# Self-Test: How a Nanobody Grips a DUF2642 Domain

The target is a DUF2642 domain-containing protein from Bacillaceae; the binder is a nanobody. Residues are numbered sequentially along each chain as shown.

Target sequence: MEKNYPSFIHLIDSYLYETLKQLNQKEVIVQTTKGTVSGYLKKVMPDHIVVYSGGSDFHIRIQQIVWVIPKR

Starting binder sequence: QVQLQESGGGLVQAGGSLRLSCAVSGSISSIYNLGWYRQAPGKQREFVASITSGGRIVYRDSVKGRFTISRDNAKNTVYLQMNSLKPEDTAVYYCNALDILSVSDGRYRLYWGQGTQVTVSS

Modelled complex:
Amino acid sequence: MEKNYPSFIHLIDSYLYETLKQLNQKEVIVQTTKGTVSGYLKKVMPDHIVVYSGGSDFHIRIQQIVWVIPKR
Amino acid sequence: QVQLQESGGGLVQAGGSLRLSCAVSGSISSIYNLGWYRQAPGKQREFVASITSGGRIVYRDSVKGRFTISRDNAKNTVYLQMNSLKPEDTAVYYCNALDILSVSDGRYRLYWGQGTQVTVSS
Repeated sequence: MEKNYPSFIHLIDSYLYETLKQLNQKEVIVQTTKGTVSGYLKKVMPDHIVVYSGGSDFHIRIQQIVWVIPKR
Repeated sequence: QVQLQESGGGLVQAGGSLRLSCAVSGSISSIYNLGWYRQAPGKQREFVASITSGGRIVYRDSVKGRFTISRDNAKNTVYLQMNSLKPEDTAVYYCNALDILSVSDGRYRLYWGQGTQVTVSS
């Protein structure tokens, strides 16, 4: 039932998800609704990402991501 | 180069409403993310709301249901309608634009306005 699955998943911005995939396994700055997380983009899943920062894995729901940019 | 100019701030009683405007000197249709942030004295700047060129909208939890972000591409303007205002909403409100030029090349530009004061009295 791919039409129903894309409907649920398409609540996320496809440009944001494609950008996250391109930045996978790179250093990033992630603006969230609650603050900024800077670190290594360890994993990108359709519903969340994992950023390694300061010795900890941060699990961030994509719905809480405002934007992501590469860390220079 | 993009310039951002906020307006619409002021003094309002708790429970009241204000509409903030952010005039953008270039076309907003090409800008990926437009948003509002706020900073109260002695506090860190915090996210309020954003809207992408694709229409994705995100809010800070504490403003959901009270604030509405919108954009008018013909007028190159971003709005923040603020209803049911609380003293805790008192802050300088900043407009923000993220222009992503190339993800693979790491090229982006962040722009900030100068801010507009919102003061909510109890």

Every structure and every binding outcome here comes from a prediction model, and none has been measured.

The site on the target combines helix residues, including Tyr15, Thr19 and Gln22, with a strand running from Val66 to Pro70 and the nearby Arg72. It is largely greasy, with charge at Asp13 and Arg72. In the starting model, the binder's CDR1 places Tyr32 against target Tyr15, while Asn33 hydrogen-bonds to the backbone of Val66. In CDR2, Arg56 reaches Asp13 and the backbone of Ile62 and Ile65. In CDR3, Leu98 and Leu110 meet Trp67, Val103 meets the helix, and Tyr108 covers Ile69 and Pro70. Framework residues Tyr37 and Phe47 add contacts beside them.

For each question, guess before reading on. "The parent sequence" means the best design so far.

## 1. Val103Ile

Is binding to the target worse or better with Val103Ile, a change in CDR3?

Prediction: Better. Val103 touches target Thr19 and Gln22. Ile103 keeps Thr19, gives up Gln22, and gains Leu23 and Pro70. The likely reason is size: the slightly larger greasy side chain covers more of a greasy surface. Ile103 is carried forward in the new parent sequence.

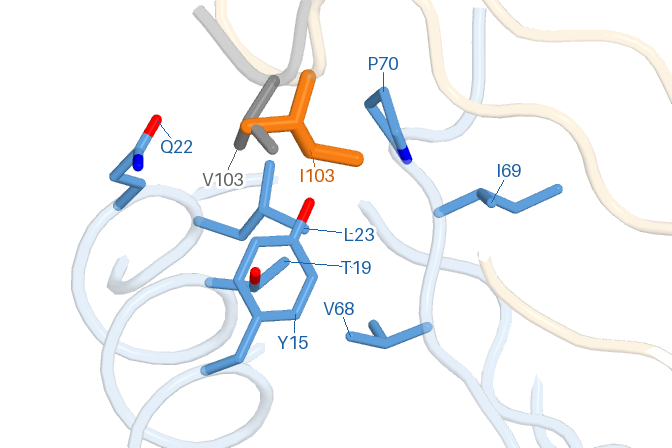
Val103Ile, with the old side chain in gray, the new one in orange, and target residues including Thr19, Gln22, Leu23 and Pro70 in blue. Dashes in these pictures mark polar contacts in a single prediction; a bond that most other predictions lack is treated as absent in the text.

## 2. Asn33Tyr

Is the Asn33Tyr variant, changed in CDR1, worse at binding than the parent sequence?

Prediction: Yes, worse. Asn33 hydrogen-bonds to the backbone of target Val66 and lies against Trp67. Tyr33 covers both residues but loses the hydrogen bond, and the binder's Leu110 loses its contact with Trp67. In this parent, the added ring probably does not repay those losses. Asn33 stays.

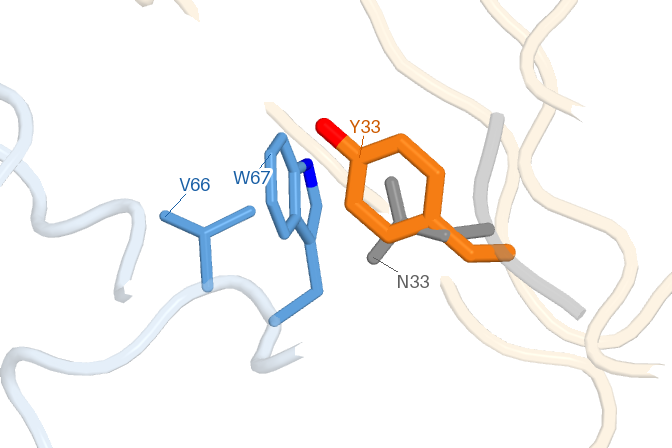
Asn33Tyr beside target residues Val66 and Trp67.

## 3. Tyr32Met/Tyr108Ser/Leu110Ala

Imagine a version of this binder that differs from the parent sequence only by Tyr32Met in CDR1 and Tyr108Ser and Leu110Ala in CDR3. How would its affinity for the target compare?

Prediction: Far lower affinity. In the parent, Tyr32 meets target Tyr15, Leu110 meets Trp67, and Tyr108 covers Ile69 and Pro70 while its side chain hydrogen-bonds to the backbone of Pro70. The variant has no reliable modelled pose, so its own contacts cannot be read. Serine and alanine are much smaller than the residues they replace, so lost greasy cover is a reasonable inference, but the three changes cannot be separated. The parent is unchanged.

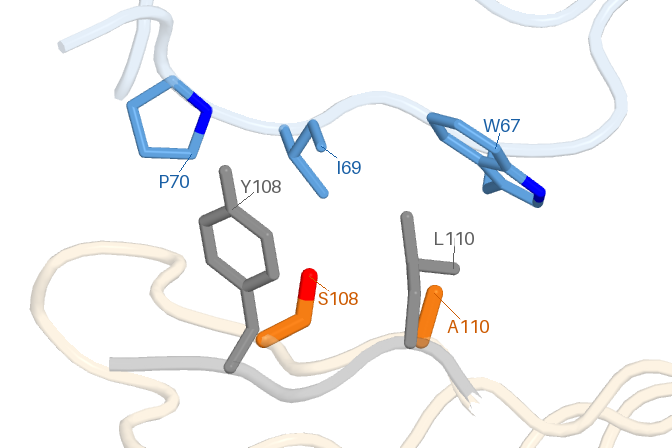
Tyr108Ser and Leu110Ala laid onto the earlier design's pose, near target residues Trp67, Ile69 and Pro70.

## 4. Ser50Met/Tyr108Ile/Leu110Ile

Does the variant with Ser50Met in CDR2 and Tyr108Ile and Leu110Ile in CDR3 retain less affinity for the target than the parent sequence?

Prediction: Yes, it retains far less. Ser50 makes only slight contact with target Val66, whereas Tyr108 and Leu110 cover Pro70, Ile69 and Trp67. Again no dependable pose emerges. Isoleucine is greasy but has neither tyrosine's ring nor its hydrogen-bonding group, which may hurt at position 108. The shared result cannot be pinned on that change alone, and the parent stands.

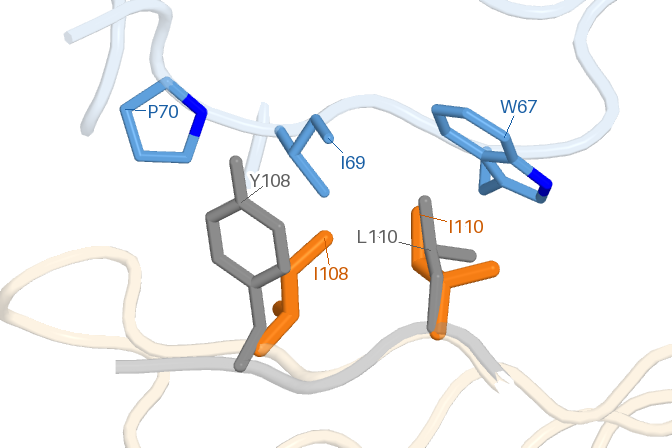
Tyr108Ile and Leu110Ile laid onto the earlier design's pose, near target residues Trp67, Ile69 and Pro70.

## 5. Ser50Thr/Arg56Met/Tyr59Trp

Could Ser50Thr/Arg56Met/Tyr59Trp, all in CDR2, give the binder a tighter hold on the target?

Prediction: No, a much looser hold. Arg56 forms a salt bridge with target Asp13 and hydrogen-bonds to the backbone of Ile62 and Ile65. Ser50 and Tyr59 only graze Val66 and Thr33. The model finds no trustworthy pose for the variant. Methionine carries no charge to pair with Asp13, a plausible contributor, though the other two changes may matter too. Arg56 remains in the parent.

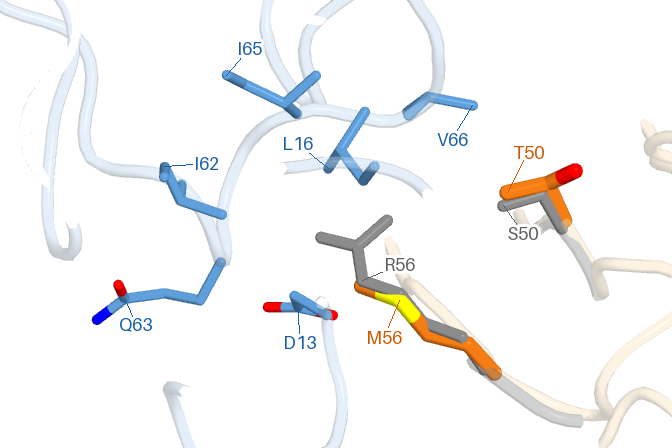
Ser50Thr and Arg56Met laid onto the earlier design's pose, near target residues including Asp13, Ile62, Ile65 and Val66.

## 6. Ile31Val

Is binding to the target worse or better with Ile31Val, a change in CDR1?

Prediction: Worse, by a large margin. Ile31 has no steady contact with the target, and the variant yields no clear pose. Valine is only slightly smaller and equally greasy, so the contacts leave this result unexplained. The parent keeps Ile31.

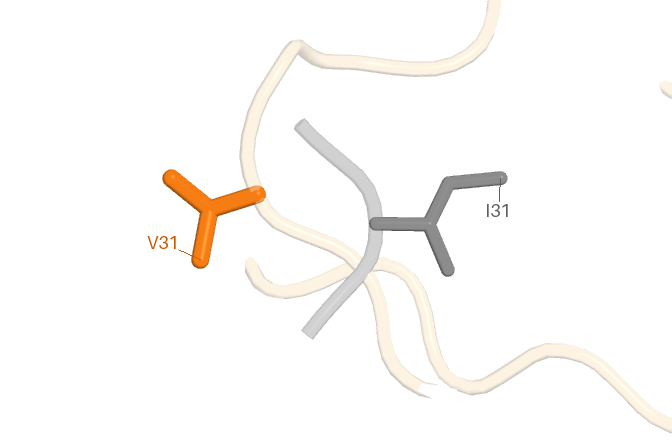
Ile31Val laid onto the earlier design's pose, with no target residue close enough to be drawn.

## 7. Tyr32Leu

Is the Tyr32Leu variant, changed in CDR1, worse at binding than the parent sequence?

Prediction: Yes, worse. Both Tyr32 and Leu32 rest against target Tyr15, so the contact survives but its character changes. Leucine has no aromatic ring to set against the target's tyrosine, which may explain the loss. Tyr32 is retained.

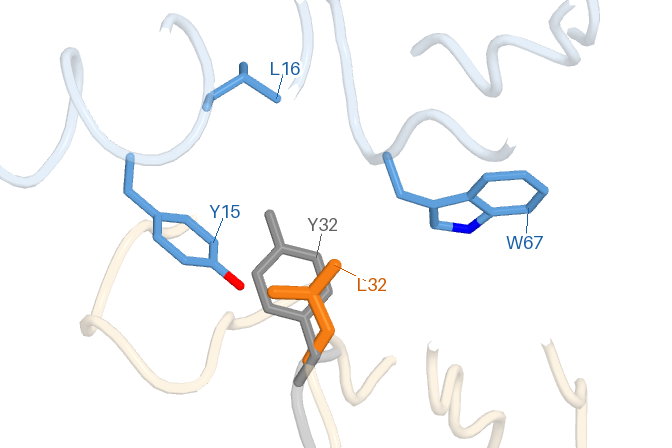
Tyr32Leu near target residues Tyr15, Leu16 and Trp67.

## 8. Ser50Gly/Tyr59Phe/Tyr108Arg

Imagine a version of this binder that differs from the parent sequence only by Ser50Gly and Tyr59Phe in CDR2 and Tyr108Arg in CDR3. How would its affinity for the target compare?

Prediction: Far lower affinity. Ser50 and Tyr59 touch the target only lightly, while Tyr108 covers Ile69 and Pro70 and hydrogen-bonds to the backbone of Pro70. The variant's pose is too uncertain to interpret. Arginine puts a positive charge where an aromatic ring had met a greasy patch, probably a poor match, but the result belongs to all three changes. The parent does not move.

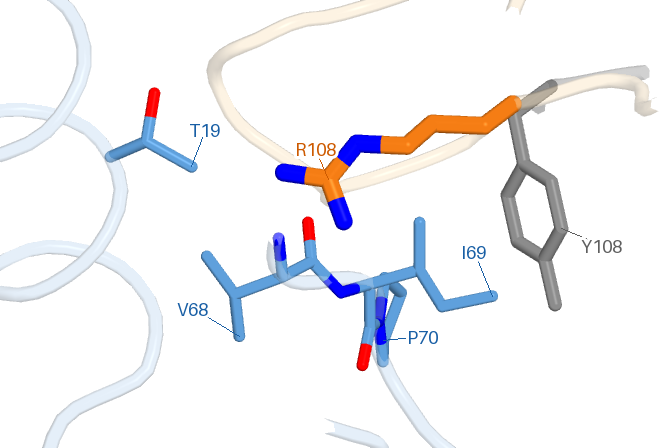
Tyr108Arg laid onto the earlier design's pose, near target residues Thr19, Val68, Ile69 and Pro70.

## 9. Leu98Tyr

Does the Leu98Tyr variant, changed in CDR3, retain less affinity for the target than the parent sequence?

Prediction: Yes, it retains far less. Leu98 sits against target Trp67 and Ile69. With Tyr98, the model no longer gives a convincing pose. Tyrosine is bulkier and more polar, so it may not fit the space leucine fills. Leu98 stays.

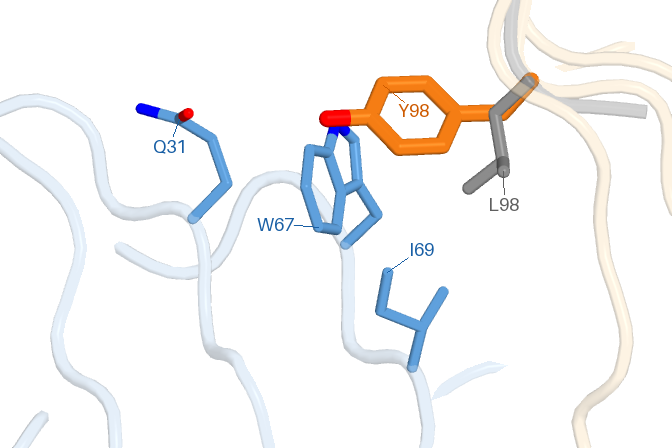
Leu98Tyr laid onto the earlier design's pose, near target residues Gln31, Trp67 and Ile69.

## 10. Tyr32Phe/Ser50Thr/Tyr108Val

Could Tyr32Phe in CDR1, Ser50Thr in CDR2 and Tyr108Val in CDR3 together give the binder a tighter hold on the target?

Prediction: No, a much looser hold. The parent has Tyr32 on target Tyr15, Ser50 just reaching Val66, and Tyr108 on Ile69 and Pro70. No firm pose is available for the variant. Valine is smaller than tyrosine and cannot make its side-chain hydrogen bond to the backbone of Pro70, a possible cause that this trio does not isolate. All three parent residues remain.

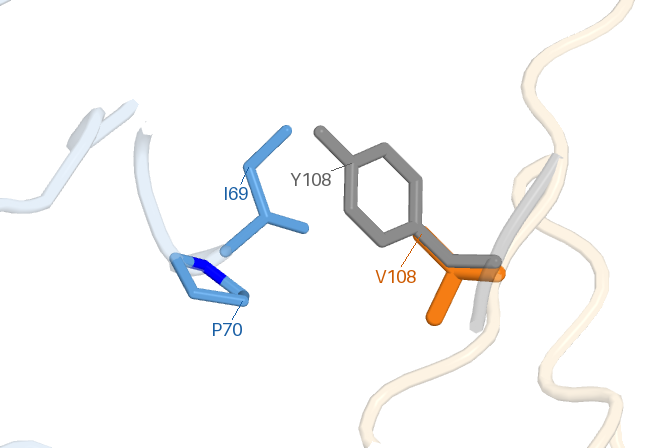
Tyr108Val laid onto the earlier design's pose, near target residues Ile69 and Pro70.

## 11. Ile31Val/Tyr108Trp/Arg109Glu

Is binding to the target worse or better with Ile31Val in CDR1 and Tyr108Trp and Arg109Glu in CDR3?

Prediction: Better. Trp108 keeps Tyr108's contacts with target Ile69 and Pro70, including the side-chain hydrogen bond to the backbone of Pro70. It also reaches Arg72 and hydrogen-bonds to it through its own backbone. Arg109 had no steady contact; Glu109 forms a salt bridge with Arg72, as opposite charges can. These gains plausibly help, though their shares are unknown. Val31 still touches nothing steadily, and why it is tolerated here but not alone is unclear. All three changes join Ile103 in the new parent sequence.

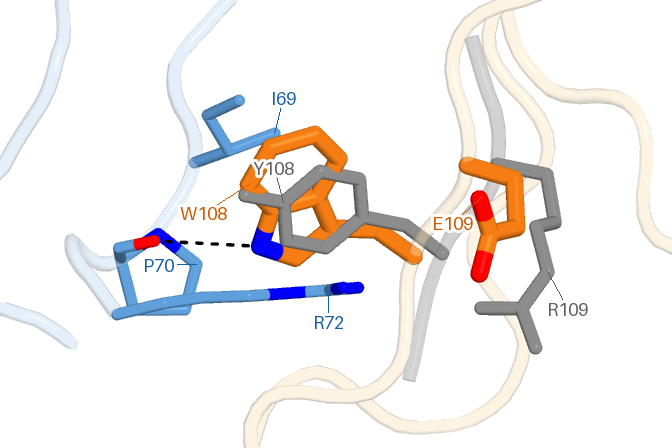
Tyr108Trp and Arg109Glu near target residues Ile69, Pro70 and Arg72.

## 12. Thr52Ser

Is the Thr52Ser variant, changed in CDR2, worse at binding than the parent sequence?

Prediction: No, they're comparable. Neither Thr52 nor Ser52 holds a steady contact with the target, which fits the lack of effect. Elsewhere, Val31 takes over from Tyr32 against target Tyr15. The parent keeps Thr52.

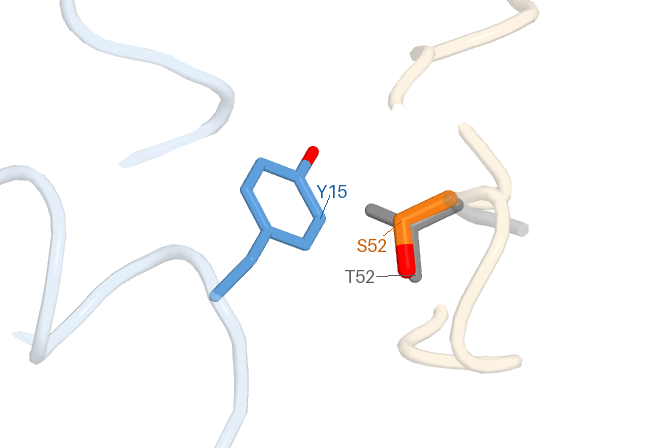
Thr52Ser, with target residue Tyr15 drawn.

## 13. Asn33Ile/Gly106Pro/Trp108Tyr

Imagine a version of this binder that differs from the parent sequence only by Asn33Ile in CDR1 and Gly106Pro and Trp108Tyr in CDR3. How would its affinity for the target compare?

Prediction: Far lower affinity. Ile33 touches target Tyr15 and Trp67 but loses Asn33's hydrogen bond to the backbone of Val66. Pro106 rests on Pro70, which Gly106 had only grazed. Tyr108 still covers Ile69 and Pro70 but lacks Trp108's reach to Arg72 and both of its hydrogen bonds. Arg56 also gives up its salt bridge with Asp13. The lost polar contacts may outweigh the new greasy ones, but no single change can be blamed. The parent holds.

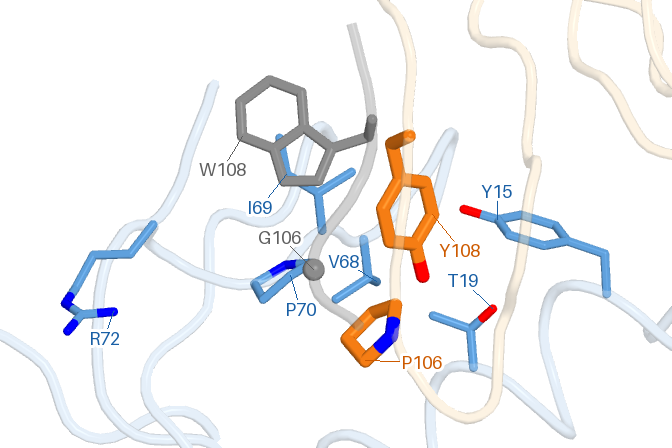
Gly106Pro and Trp108Tyr near target residues including Ile69, Pro70 and Arg72.

## 14. Tyr32Trp/Trp108Leu/Leu110His

Does the variant with Tyr32Trp in CDR1 and Trp108Leu and Leu110His in CDR3 retain less affinity for the target than the parent sequence?

Prediction: Yes, it retains far less. The parent residues meet target Tyr15, the Ile69–Pro70–Arg72 patch and Trp67, respectively. The variant has no pose firm enough to show what replaces those contacts. Leucine lacks tryptophan's broad ring and side-chain hydrogen bond, a likely handicap, but the other changes are entangled with it. The parent is kept.

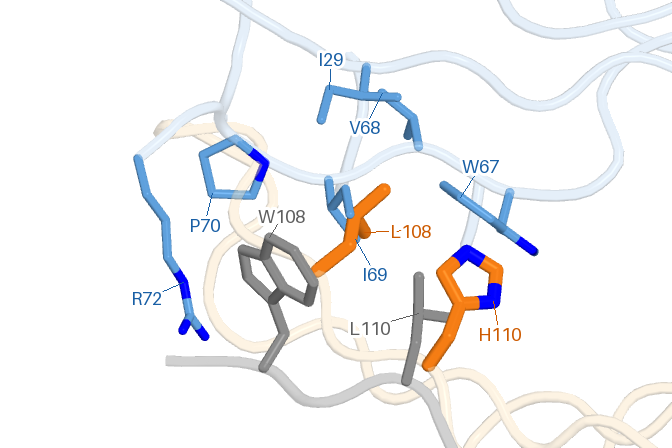
Trp108Leu and Leu110His laid onto the earlier design's pose, near target residues including Trp67, Ile69, Pro70 and Arg72.

## 15. Ser104Lys

Could Ser104Lys, in CDR3, give the binder a tighter hold on the target?

Prediction: No, a much looser hold. Ser104 makes only slight contact with target Gln22, and Lys104 makes no steady contact at all. The whole modelled pose shifts, yet the local contacts do not show why. Ser104 stays in the parent.

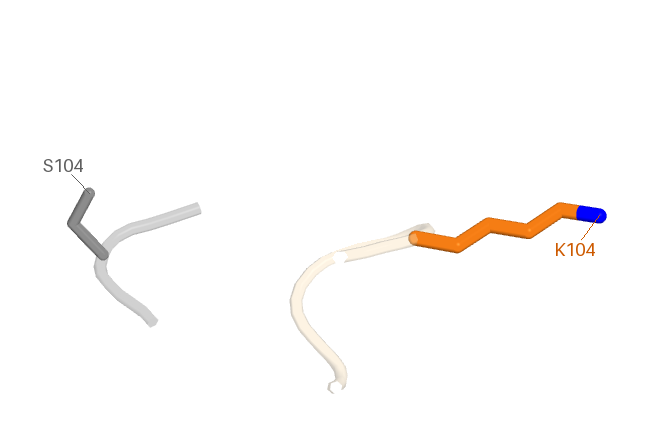
Ser104Lys, with the old binder laid onto the new pose and no target residue close enough to be drawn.

## 16. Asn33Tyr/Thr52Ser/Ser104Lys

Is binding to the target worse or better with Asn33Tyr in CDR1, Thr52Ser in CDR2 and Ser104Lys in CDR3?

Prediction: Better. Tyr33 lies against target Trp67 but loses Asn33's hydrogen bond to the backbone of Val66. Ser52 remains without steady contact, and Lys104 only grazes Gln22. Val31 replaces Tyr32 against Tyr15, Arg56 gains Ile12, and Leu110 loses Trp67. None of these changes improved binding when predicted alone, though Asn33Tyr was tried in an earlier parent. The benefit therefore seems to depend on context, and the contacts do not fully explain it. All three changes are carried forward.

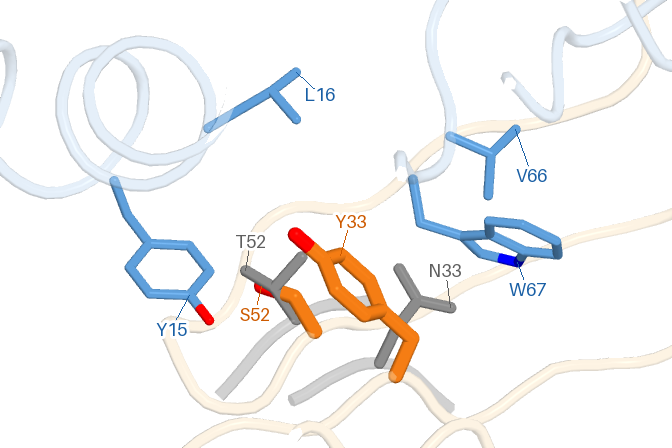
Asn33Tyr and Thr52Ser near target residues Tyr15, Leu16, Val66 and Trp67.

## The best design

This last variant is the overall best, predicted to bind far better than the starting design. It carries Ile31Val, Asn33Tyr, Thr52Ser, Val103Ile, Ser104Lys, Tyr108Trp and Arg109Glu.

Final binder sequence: QVQLQESGGGLVQAGGSLRLSCAVSGSISSVYYLGWYRQAPGKQREFVASISSGGRIVYRDSVKGRFTISRDNAKNTVYLQMNSLKPEDTAVYYCNALDILSIKDGRWELYWGQGTQVTVSS

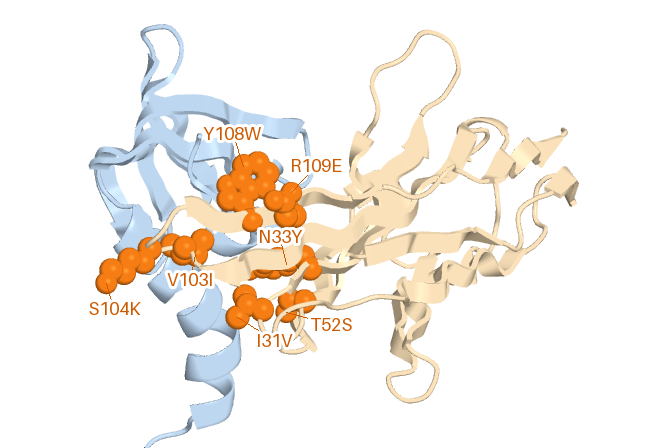
The whole final complex, with the target in pale blue, the binder in pale orange, and the side chains that differ from the start as orange spheres.

## What this target wants from a binder

The predictions favor a broad aromatic side chain at binder position 108, over target Ile69 and Pro70. Tryptophan appears in the best designs, and every smaller or charged replacement there coincides with a large loss, though always alongside other changes. At 103, isoleucine is favored over valine against the target's helix. Leucine suits 98, facing Trp67 and Ile69, and tyrosine there is predicted to be costly.

Arg56 is worth keeping for its hydrogen bonds to the backbone of Ile62 and Ile65; its only replacement came in a losing trio. A negative charge at 109 can pair with Arg72, but that benefit was never isolated, and the salt bridge is not among the final model's main contacts.

Positions 31, 33 and 104 call for caution. Valine, tyrosine and lysine there each look harmful alone yet appear in the best design, so they are best judged in combination. At 32, leucine is predicted to be worse than tyrosine, even though valine at 31 can take over the contact with Tyr15. Position 52 tolerates serine or threonine.

Above all, the predictions advise against trading the ring at 108 for a small, aliphatic or charged side chain, and against assuming that a residue without visible contacts is free to change.